# Substitutions in a minibinder against ribosomal protein L19

The target was the 50S ribosomal protein L19 from Enterococcus.

Target sequence: MMKMMEIKILKIGDEVTAQTVDGSLKTGIVTTFGQHVVIISCGAYRYTVRKSELKAQGYRMPPYKKHVHFALQPNVKRA

Starting binder sequence: GSSGKKLSPRERRMKRAMIRFYARRIIRYRALGDRRRARRAFDKMFQPVDELDGDRLYRLLDRLSPLLQ

The two are predicted to dock like this:
Amino acid sequence: MMKMMEIKILKIGDEVTAQTVDGSLKTGIVTTFGQHVVIISCGAYRYTVRKSELKAQGYRMPPYKKHVHFALQPNVKRA
Amino acid sequence: GSSGKKLSPRERRMKRAMIRFYARRIIRYRALGDRRRARRAFDKMFQPVDELDGDRLYRLLDRLSPLLQ
Repeated sequence: MMKMMEIKILKIGDEVTAQTVDGSLKTGIVTTFGQHVVIISCGAYRYTVRKSELKAQGYRMPPYKKHVHFALQPNVKRA
Repeated sequence: GSSGKKLSPRERRMKRAMIRFYARRIIRYRALGDRRRARRAFDKMFQPVDELDGDRLYRLLDRLSPLLQ
């Protein structure tokens, strides 16, 4: 289907191309969800993308809970 | 209930102070080679930046990000 009416709920690990808060266009991997922004990783750098930008591209954001991106990241207790 | 829809001037000042505190810690821990503590300081800093929702503050995070490597 050429028209992807699929609603993609963004997840940590997804790759996106978006305008950062600085105005530059970056492609990176989602690493963190905040209340208003998403952090993406591009090489050695992390950039901040507004959720409004990603929503305009057709993404939906996962439900936001304050501690999801701080305390419960699985990599904290890998054995 | 709660009228916490907007931050009071006092709350905003406190969050800005937190941001400055953690930004300095990121720089200091990077200089010491302590990447774990630098990352923790970054994660702590992100919260008040996100709550203040200011583009300048988000750009500060982006500039500090390389210090977590």

None of these binders was made or assayed, so every structure and binding effect described here is a prediction.

## Variant 1: p.Phe42Met/p.Phe46Gln/p.Gln69Ile

In the starting design, the first baseline, binder Phe46 in helix 2 lay against target Thr32, Gly34, Val37 and Ile39. Binder Phe42 grazed target Arg46, and the terminal Gln69 hydrogen-bonded to the backbone of target Ala44.

With these substitutions made, the baseline was predicted to remain by far the better binder. The variant could not be placed reliably on the target. A polar glutamine probably suited the largely nonpolar patch poorly, although the other substitutions may have contributed.

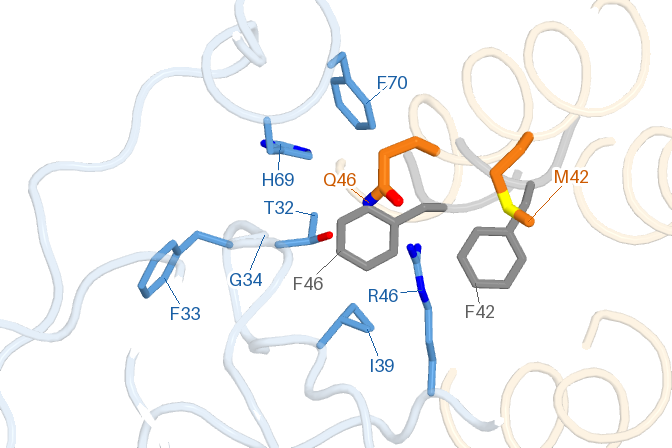
Binder p.Phe46Gln/p.Phe42Met with target Thr32, Gly34, Ile39 and Arg46, showing old side chains in gray, new ones in orange and target residues in blue. In every panel, a dashed line is a polar contact in that particular model; some don't hold up in repeat predictions, and the text doesn't count them.

## Variant 2: p.Asp53Asn/p.Leu61Phe

Binder Asp53, in the loop before helix 3, touched target His36 and formed a salt bridge with target Arg50. Leu61, in that helix, had no consistent partner.

Relative to the baseline, predicted affinity was raised, and both substitutions were carried forward. Asn53 stayed against target His36 and hydrogen-bonded to target Arg50, while Phe61 reached target Ile39 and Thr48. The ring plausibly buried more of the target's strand surface, but neither substitution was tried separately.

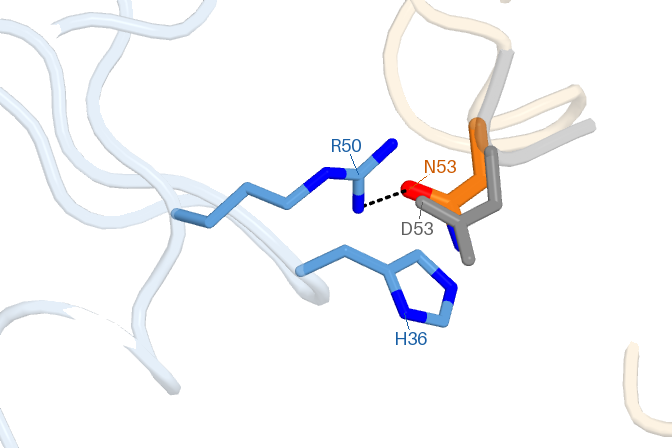
Binder p.Asp53Asn with target His36 and Arg50.

## Variant 3: p.Pro48Ala/p.Tyr58Phe/p.Phe61Ala

In binder helix 3, Tyr58 covered target Val21, Val37 and Thr48, and Phe61 covered target Ile39 and Thr48. Binder Pro48 made no lasting contact.

This variant was expected to bind much less tightly than the baseline, and no dependable binding arrangement emerged. Removing a hydroxyl and a ring may have weakened the contact face of helix 3, while replacing the proline could have reshaped helix 2.

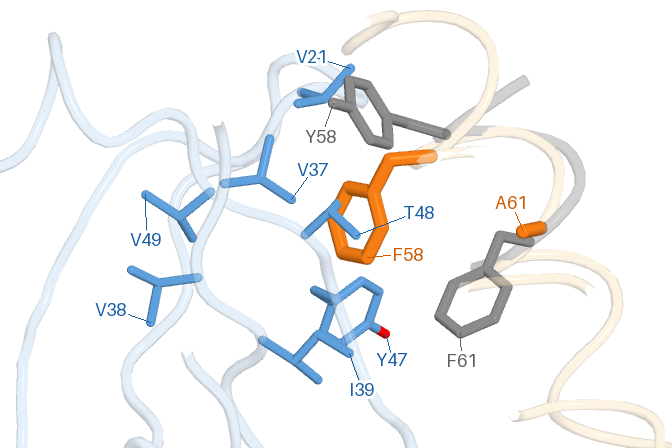
Binder p.Tyr58Phe/p.Phe61Ala with target Val21, Val37, Ile39 and Thr48.

## Variant 4: p.Asp55Gly/p.Tyr58Phe

Binder Asp55 rested on target Val21 and paired with the charge of target Arg50. One helical turn along, Tyr58 lay on target Val21, Val37 and Thr48.

Once both were replaced, the baseline was still the better predicted binder. The binder shifted, and Phe58 kept the ring's contacts and added target Arg50, but Gly55 scarcely reached its former partners. Loss of the salt bridge was a likely cost, as was glycine's tendency to loosen a helix.

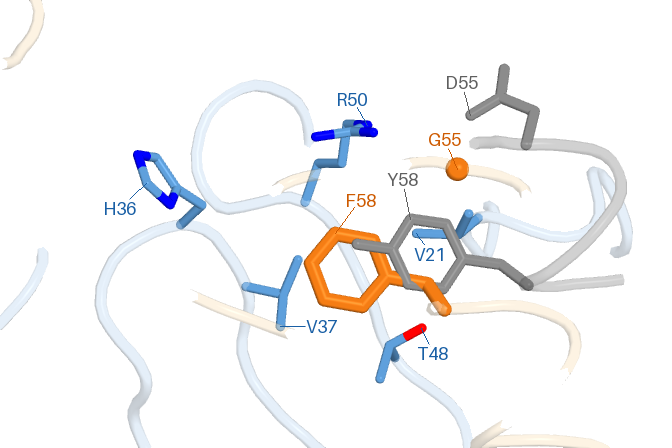
Binder p.Tyr58Phe/p.Asp55Gly with target Val21, Val37, Thr48 and Arg50.

## Variant 5: p.Ser3Asp/p.Asp62Asn/p.Ser65Thr

Binder Asp62, in helix 3, sat against target Tyr47 and Thr48, hydrogen-bonding to the latter's backbone and side chain. Binder Ser65 bonded to the backbone of target Arg46, and Ser3 to target Lys66.

Computed affinity fell far below that of the baseline. Asn62 and Thr65 preserved their positions' hydrogen bonds, whereas Asp3 lost contact. Packing also disappeared between Asn62 and target Thr48, and between binder Asp55 and target Val21. These modest changes did not readily explain so large a drop.

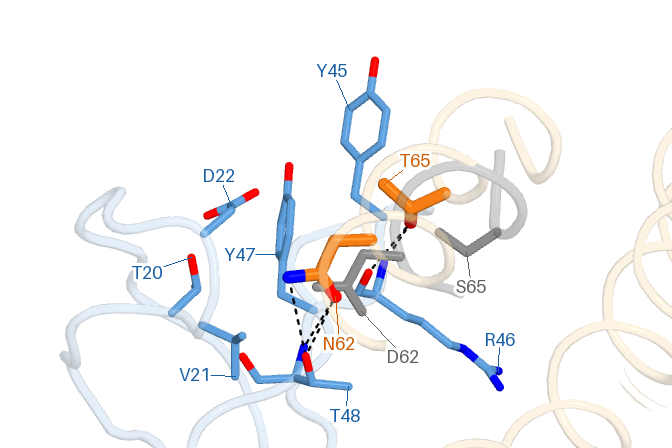
Binder p.Asp62Asn/p.Ser65Thr with target Tyr45, Arg46, Tyr47 and Thr48.

## Variant 6: p.Phe61Met/p.Pro66Ile

Binder Phe61 spanned target Ile39 and Thr48, while Pro66, in the binder's tail, leaned on target Tyr45.

The variant was modelled as binding less tightly than the baseline. Met61 touched only target Ile39, Ile66 retained target Tyr45, and the binder moved. Losing proline's rigidity or the ring's flat surface could have altered the fit, but the two effects could not be separated.

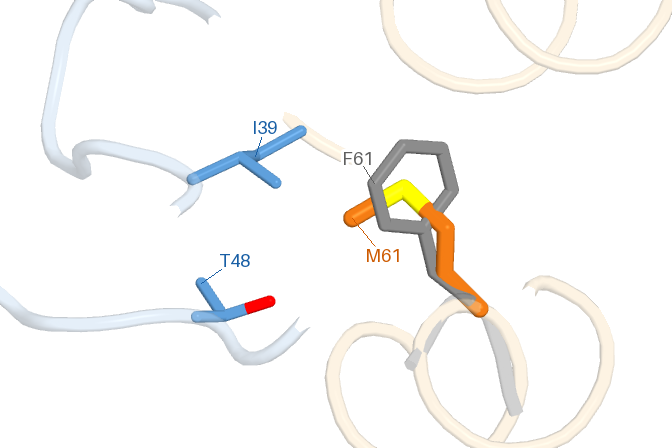
Binder p.Phe61Met with target Ile39 and Thr48.

## Variant 7: p.Asp50Asn/p.Tyr58Phe/p.Phe61Leu

Binder Asp50, in helix 2, nestled against target Gly34 and Gln35 and hydrogen-bonded to the backbone of target Gln35 and His36. Binder Tyr58 and Phe61 together covered target Val21, Val37, Ile39 and Thr48.

With all three changed, the baseline was predicted to bind far better. The variant had no trustworthy placement. A carboxylate can accept hydrogen bonds from neighbouring backbone NH groups through both oxygens, so asparagine may have been a poor substitute, compounding the aromatic changes.

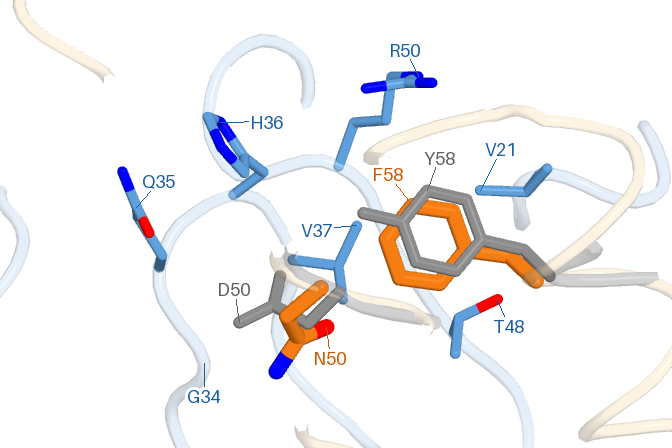
Binder p.Asp50Asn/p.Tyr58Phe with target Val21, Gln35, His36 and Val37.

## Variant 8: p.Asp50Ala/p.Leu68Glu/p.Gln69Arg

Binder Asp50 held the backbone of target Gln35 and His36. In the binder's tail, Leu68 brushed target Arg46 and Gln69 touched target Ala44.

Against the baseline, predicted affinity was sharply lowered, and the complex was too uncertain for contacts to be assigned. Alanine's side chain cannot hydrogen-bond, which again suggested a lost grip on the target loop, though the new tail charges might also have mattered.

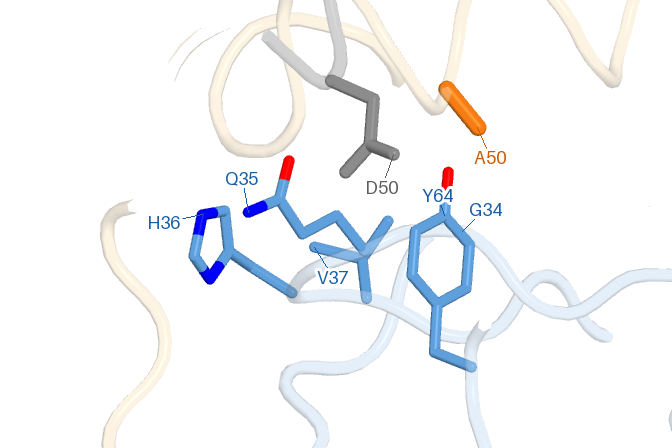
Binder p.Asp50Ala with target Gly34, Gln35 and His36.

## Variant 9: p.Asn53Tyr/p.Leu68Asp

Binder Asn53 lay against target His36 and hydrogen-bonded to target Arg50, while binder Leu68 only skimmed target Arg46.

This pair was expected to bind far more weakly than the baseline. No convincing complex was obtained. Tyrosine may have been too bulky for the site that asparagine occupied, or an acid at binder position 68, shared with the previous variant, may have been unfavorable.

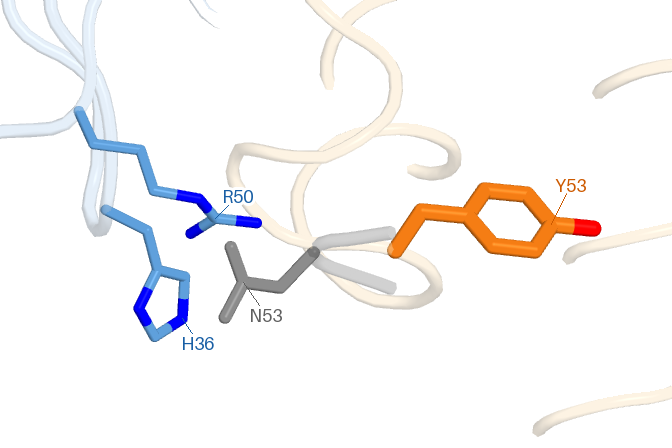
Binder p.Asn53Tyr with target His36 and Arg50.

## Variant 10: p.Arg39Glu/p.Asn53Glu/p.Asp62Gln

Binder Arg39, in helix 2, had no regular partner. Binder Asn53 bonded to target Arg50, and Asp62 to both backbone and side chain of target Thr48.

After these substitutions, the baseline remained much the stronger predicted binder. In a shifted complex, Glu39 gained a salt bridge with target Arg46, and Glu53 bonded to target His36 instead of Arg50. Gln62 reached target Thr20 and Asp22 but released the side chain of target Thr48. The longer residues at 53 and 62 probably disturbed a close fit that the new bonds could not replace.

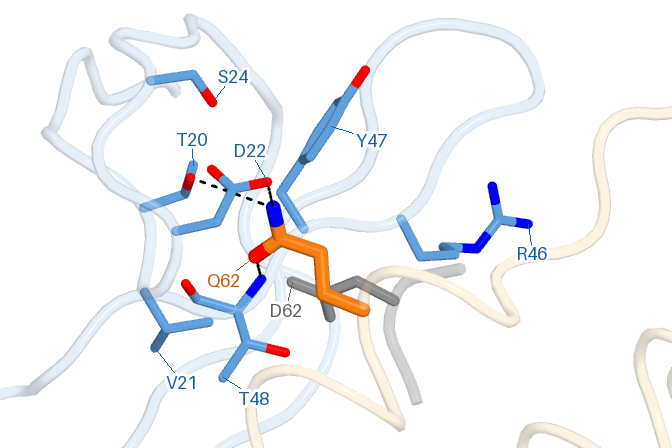
Binder p.Asp62Gln with target Thr20, Asp22, Tyr47 and Thr48.

## Variant 11: p.Ser3Glu/p.Phe42Tyr/p.Asp43Asn

Binder Ser3 hydrogen-bonded to target Lys66. In this baseline, neither Phe42 nor Asp43 of helix 2 consistently touched the target.

Modelled affinity rose above the baseline's, and all three substitutions were kept. Tyr42 made only glancing contact with target Arg46, and Glu3 and Asn43 had no stable partners, so the contacts did not explain the gain. The bond to target Lys66 appeared dispensable.

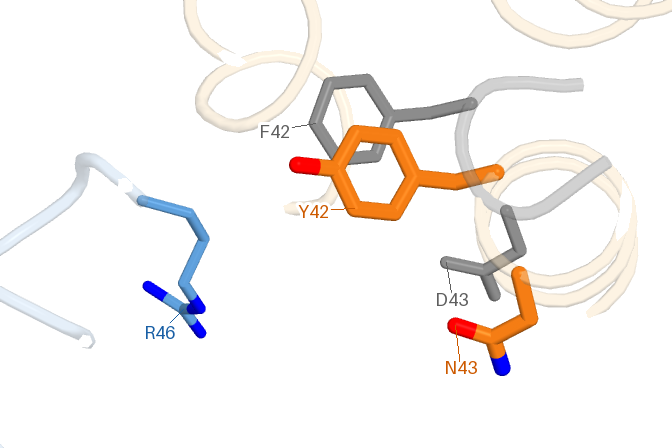
Binder p.Phe42Tyr/p.Asp43Asn with target Arg46.

## Variant 12: p.Lys5Asn/p.Gln47Met/p.Asn53Ser

Binder Lys5 sat near the like charge of target Lys66, binder Gln47 had no persistent contact, and Asn53 engaged target His36 and Arg50.

The variant was predicted to hold the target less tightly than the baseline. Ser53 still touched target His36 but no longer bonded to target Arg50, while Asn5 and Met47 found no regular partners. Serine was probably too short to maintain that hydrogen bond.

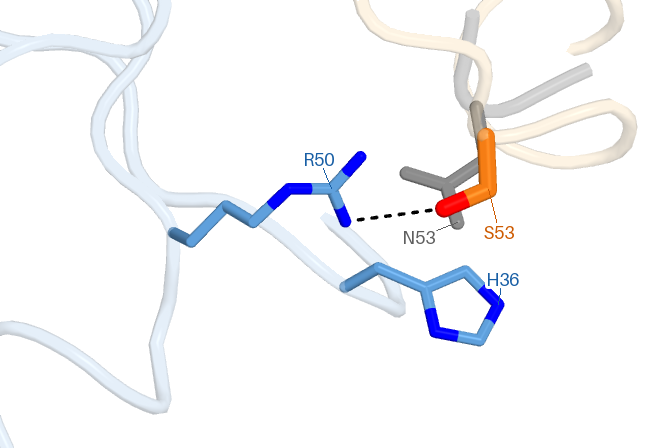
Binder p.Asn53Ser with target His36 and Arg50.

## Variant 13: p.Asp50Met/p.Tyr58Glu/p.Arg59Leu

Binder Asp50 bonded to the backbone of target Gln35 and His36. In helix 3, Tyr58 covered target Val21, Val37 and Thr48, and Arg59 lay against target Asp22.

With these replacements, the baseline was computed to be the better binder by a wide margin. The variant's position on the target was unresolved. Its chemistry seemed mismatched throughout, with methionine facing backbone donors, glutamate facing valines and leucine facing an acid.

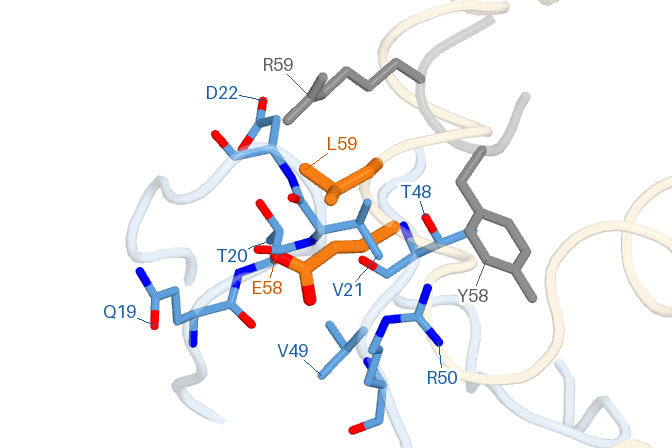
Binder p.Tyr58Glu/p.Arg59Leu with target Val21, Asp22, Thr48 and Arg50.

## Variant 14: p.Arg12Lys/p.Leu68Phe/p.Gln69Asn

Neither binder Arg12, in helix 1, nor Leu68 had a lasting contact in this baseline. Binder Gln69 rested on target Ala44.

Predicted affinity was raised, and this variant became the baseline. Phe68 lay against target Arg46 and made a backbone-to-backbone hydrogen bond with target Ala44, which Asn69 also touched. Lys12 stayed unengaged.

As the binder shifted, its Ser65 and Leu67 took over from Pro66 against target Tyr45, and its Tyr58 reached target Arg50. An aromatic ring can lie favorably along an arginine, so Phe68 may have helped reseat the tail, although its effect was not isolated.

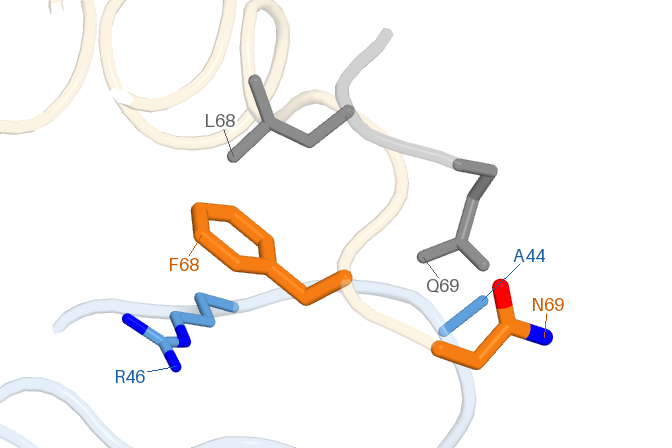
Binder p.Gln69Asn/p.Leu68Phe with target Ala44 and Arg46.

## Variant 15: p.Phe21Leu/p.Asn53Gln/p.Arg59Gln

Binder Asn53 engaged target His36 and Arg50, binder Arg59 touched target Asp22, and Phe21 in helix 1 had no regular target partner.

This combination was expected to bind less tightly than the baseline. The binder moved, and Gln53 bonded to target His36 rather than Arg50. Gln59 still touched target Asp22, but without a complementary charge. Either change might have been costly, as might an indirect effect of Leu21.

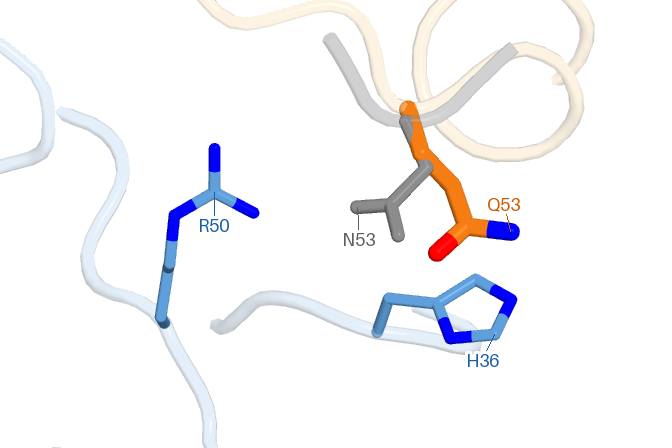
Binder p.Asn53Gln with target His36 and Arg50.

## Variant 16: p.Phe61Leu/p.Leu67Met

Binder Phe61 covered target Ile39 and Thr48, and Leu67 in the tail rested on target Tyr45.

With both substituted, the baseline was roughly matched in predicted binding and was retained. Leu61 only grazed target Thr48, but Met67 touched target Ala44 as well as Tyr45, and binder Arg59 gained target Val21. These gains may have offset the loss, or the ring at 61 may have mattered less than its contacts suggested.

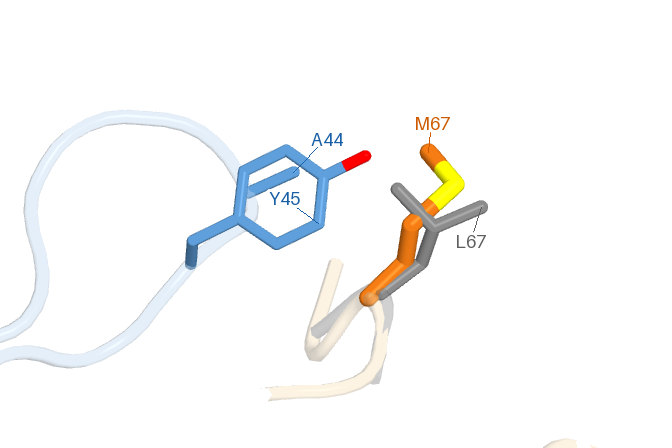
Binder p.Leu67Met with target Ala44 and Tyr45.

## Variant 17: p.Lys44Arg/p.Phe46Met/p.Phe61Gln

Binder Phe46 lay on target Thr32, Gly34, Val37 and Ile39, and Phe61 on target Ile39 and Thr48. Binder Lys44 had no sustained contact.

Relative to the baseline, computed affinity was greatly lowered, and no reliable complex was found. Removing both rings around target Ile39 probably sacrificed too much nonpolar packing.

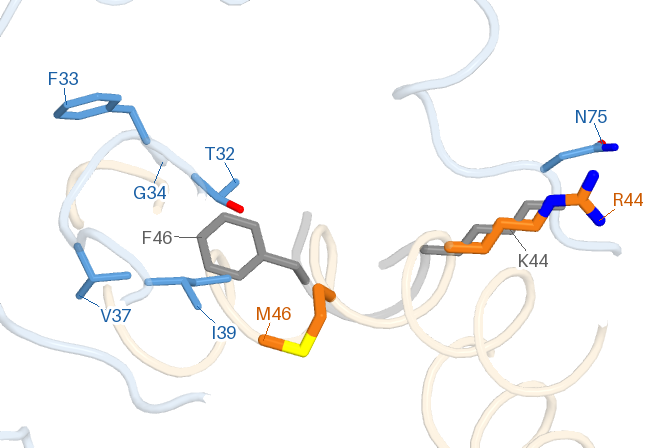
Binder p.Phe46Met/p.Lys44Arg with target Thr32, Gly34, Val37 and Ile39.

## The final design and what the predictions favored

Variant 14 was the best overall and was predicted to bind far better than the starting design, with a confidently modelled interface. It carried p.Ser3Glu/p.Arg12Lys/p.Phe42Tyr/p.Asp43Asn/p.Asp53Asn/p.Leu61Phe/p.Leu68Phe/p.Gln69Asn.

Final binder sequence: GSEGKKLSPREKRMKRAMIRFYARRIIRYRALGDRRRARRAYNKMFQPVDELNGDRLYRLFDRLSPLFN

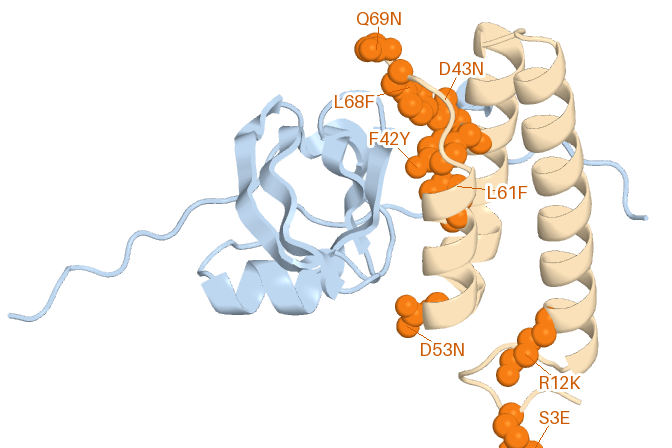
The final complex, with the target in pale blue, the binder in pale orange and side chains that differ from the start as orange spheres.

Because substitutions always came in groups, preferences at single positions remained inferences. The predictions favored aromatic binder residues, Phe46 and Tyr58, over the nonpolar surface around target Val21, Val37 and Ile39. Binder Phe61 extended that cover, though leucine was tolerated alongside Met67. The preferred tail placed a nonpolar residue 67 on target Tyr45 and Phe68 on target Arg46.

Around this core, the predictions favored polar binder side chains of particular length and charge: Asp50 for the backbone of target Gln35 and His36, Asn53 and Asp55 for target Arg50, Asp62 for target Thr48, and Arg59 beside target Asp22. They disfavored variants that removed the rings at binder positions 46 or 58, resized Asn53, replaced the three interface aspartates, or put an acid at 68. Even conservative exchanges, such as Asp to Asn at 50 or 62 and Tyr to Phe at 58, appeared only in variants predicted to bind more weakly.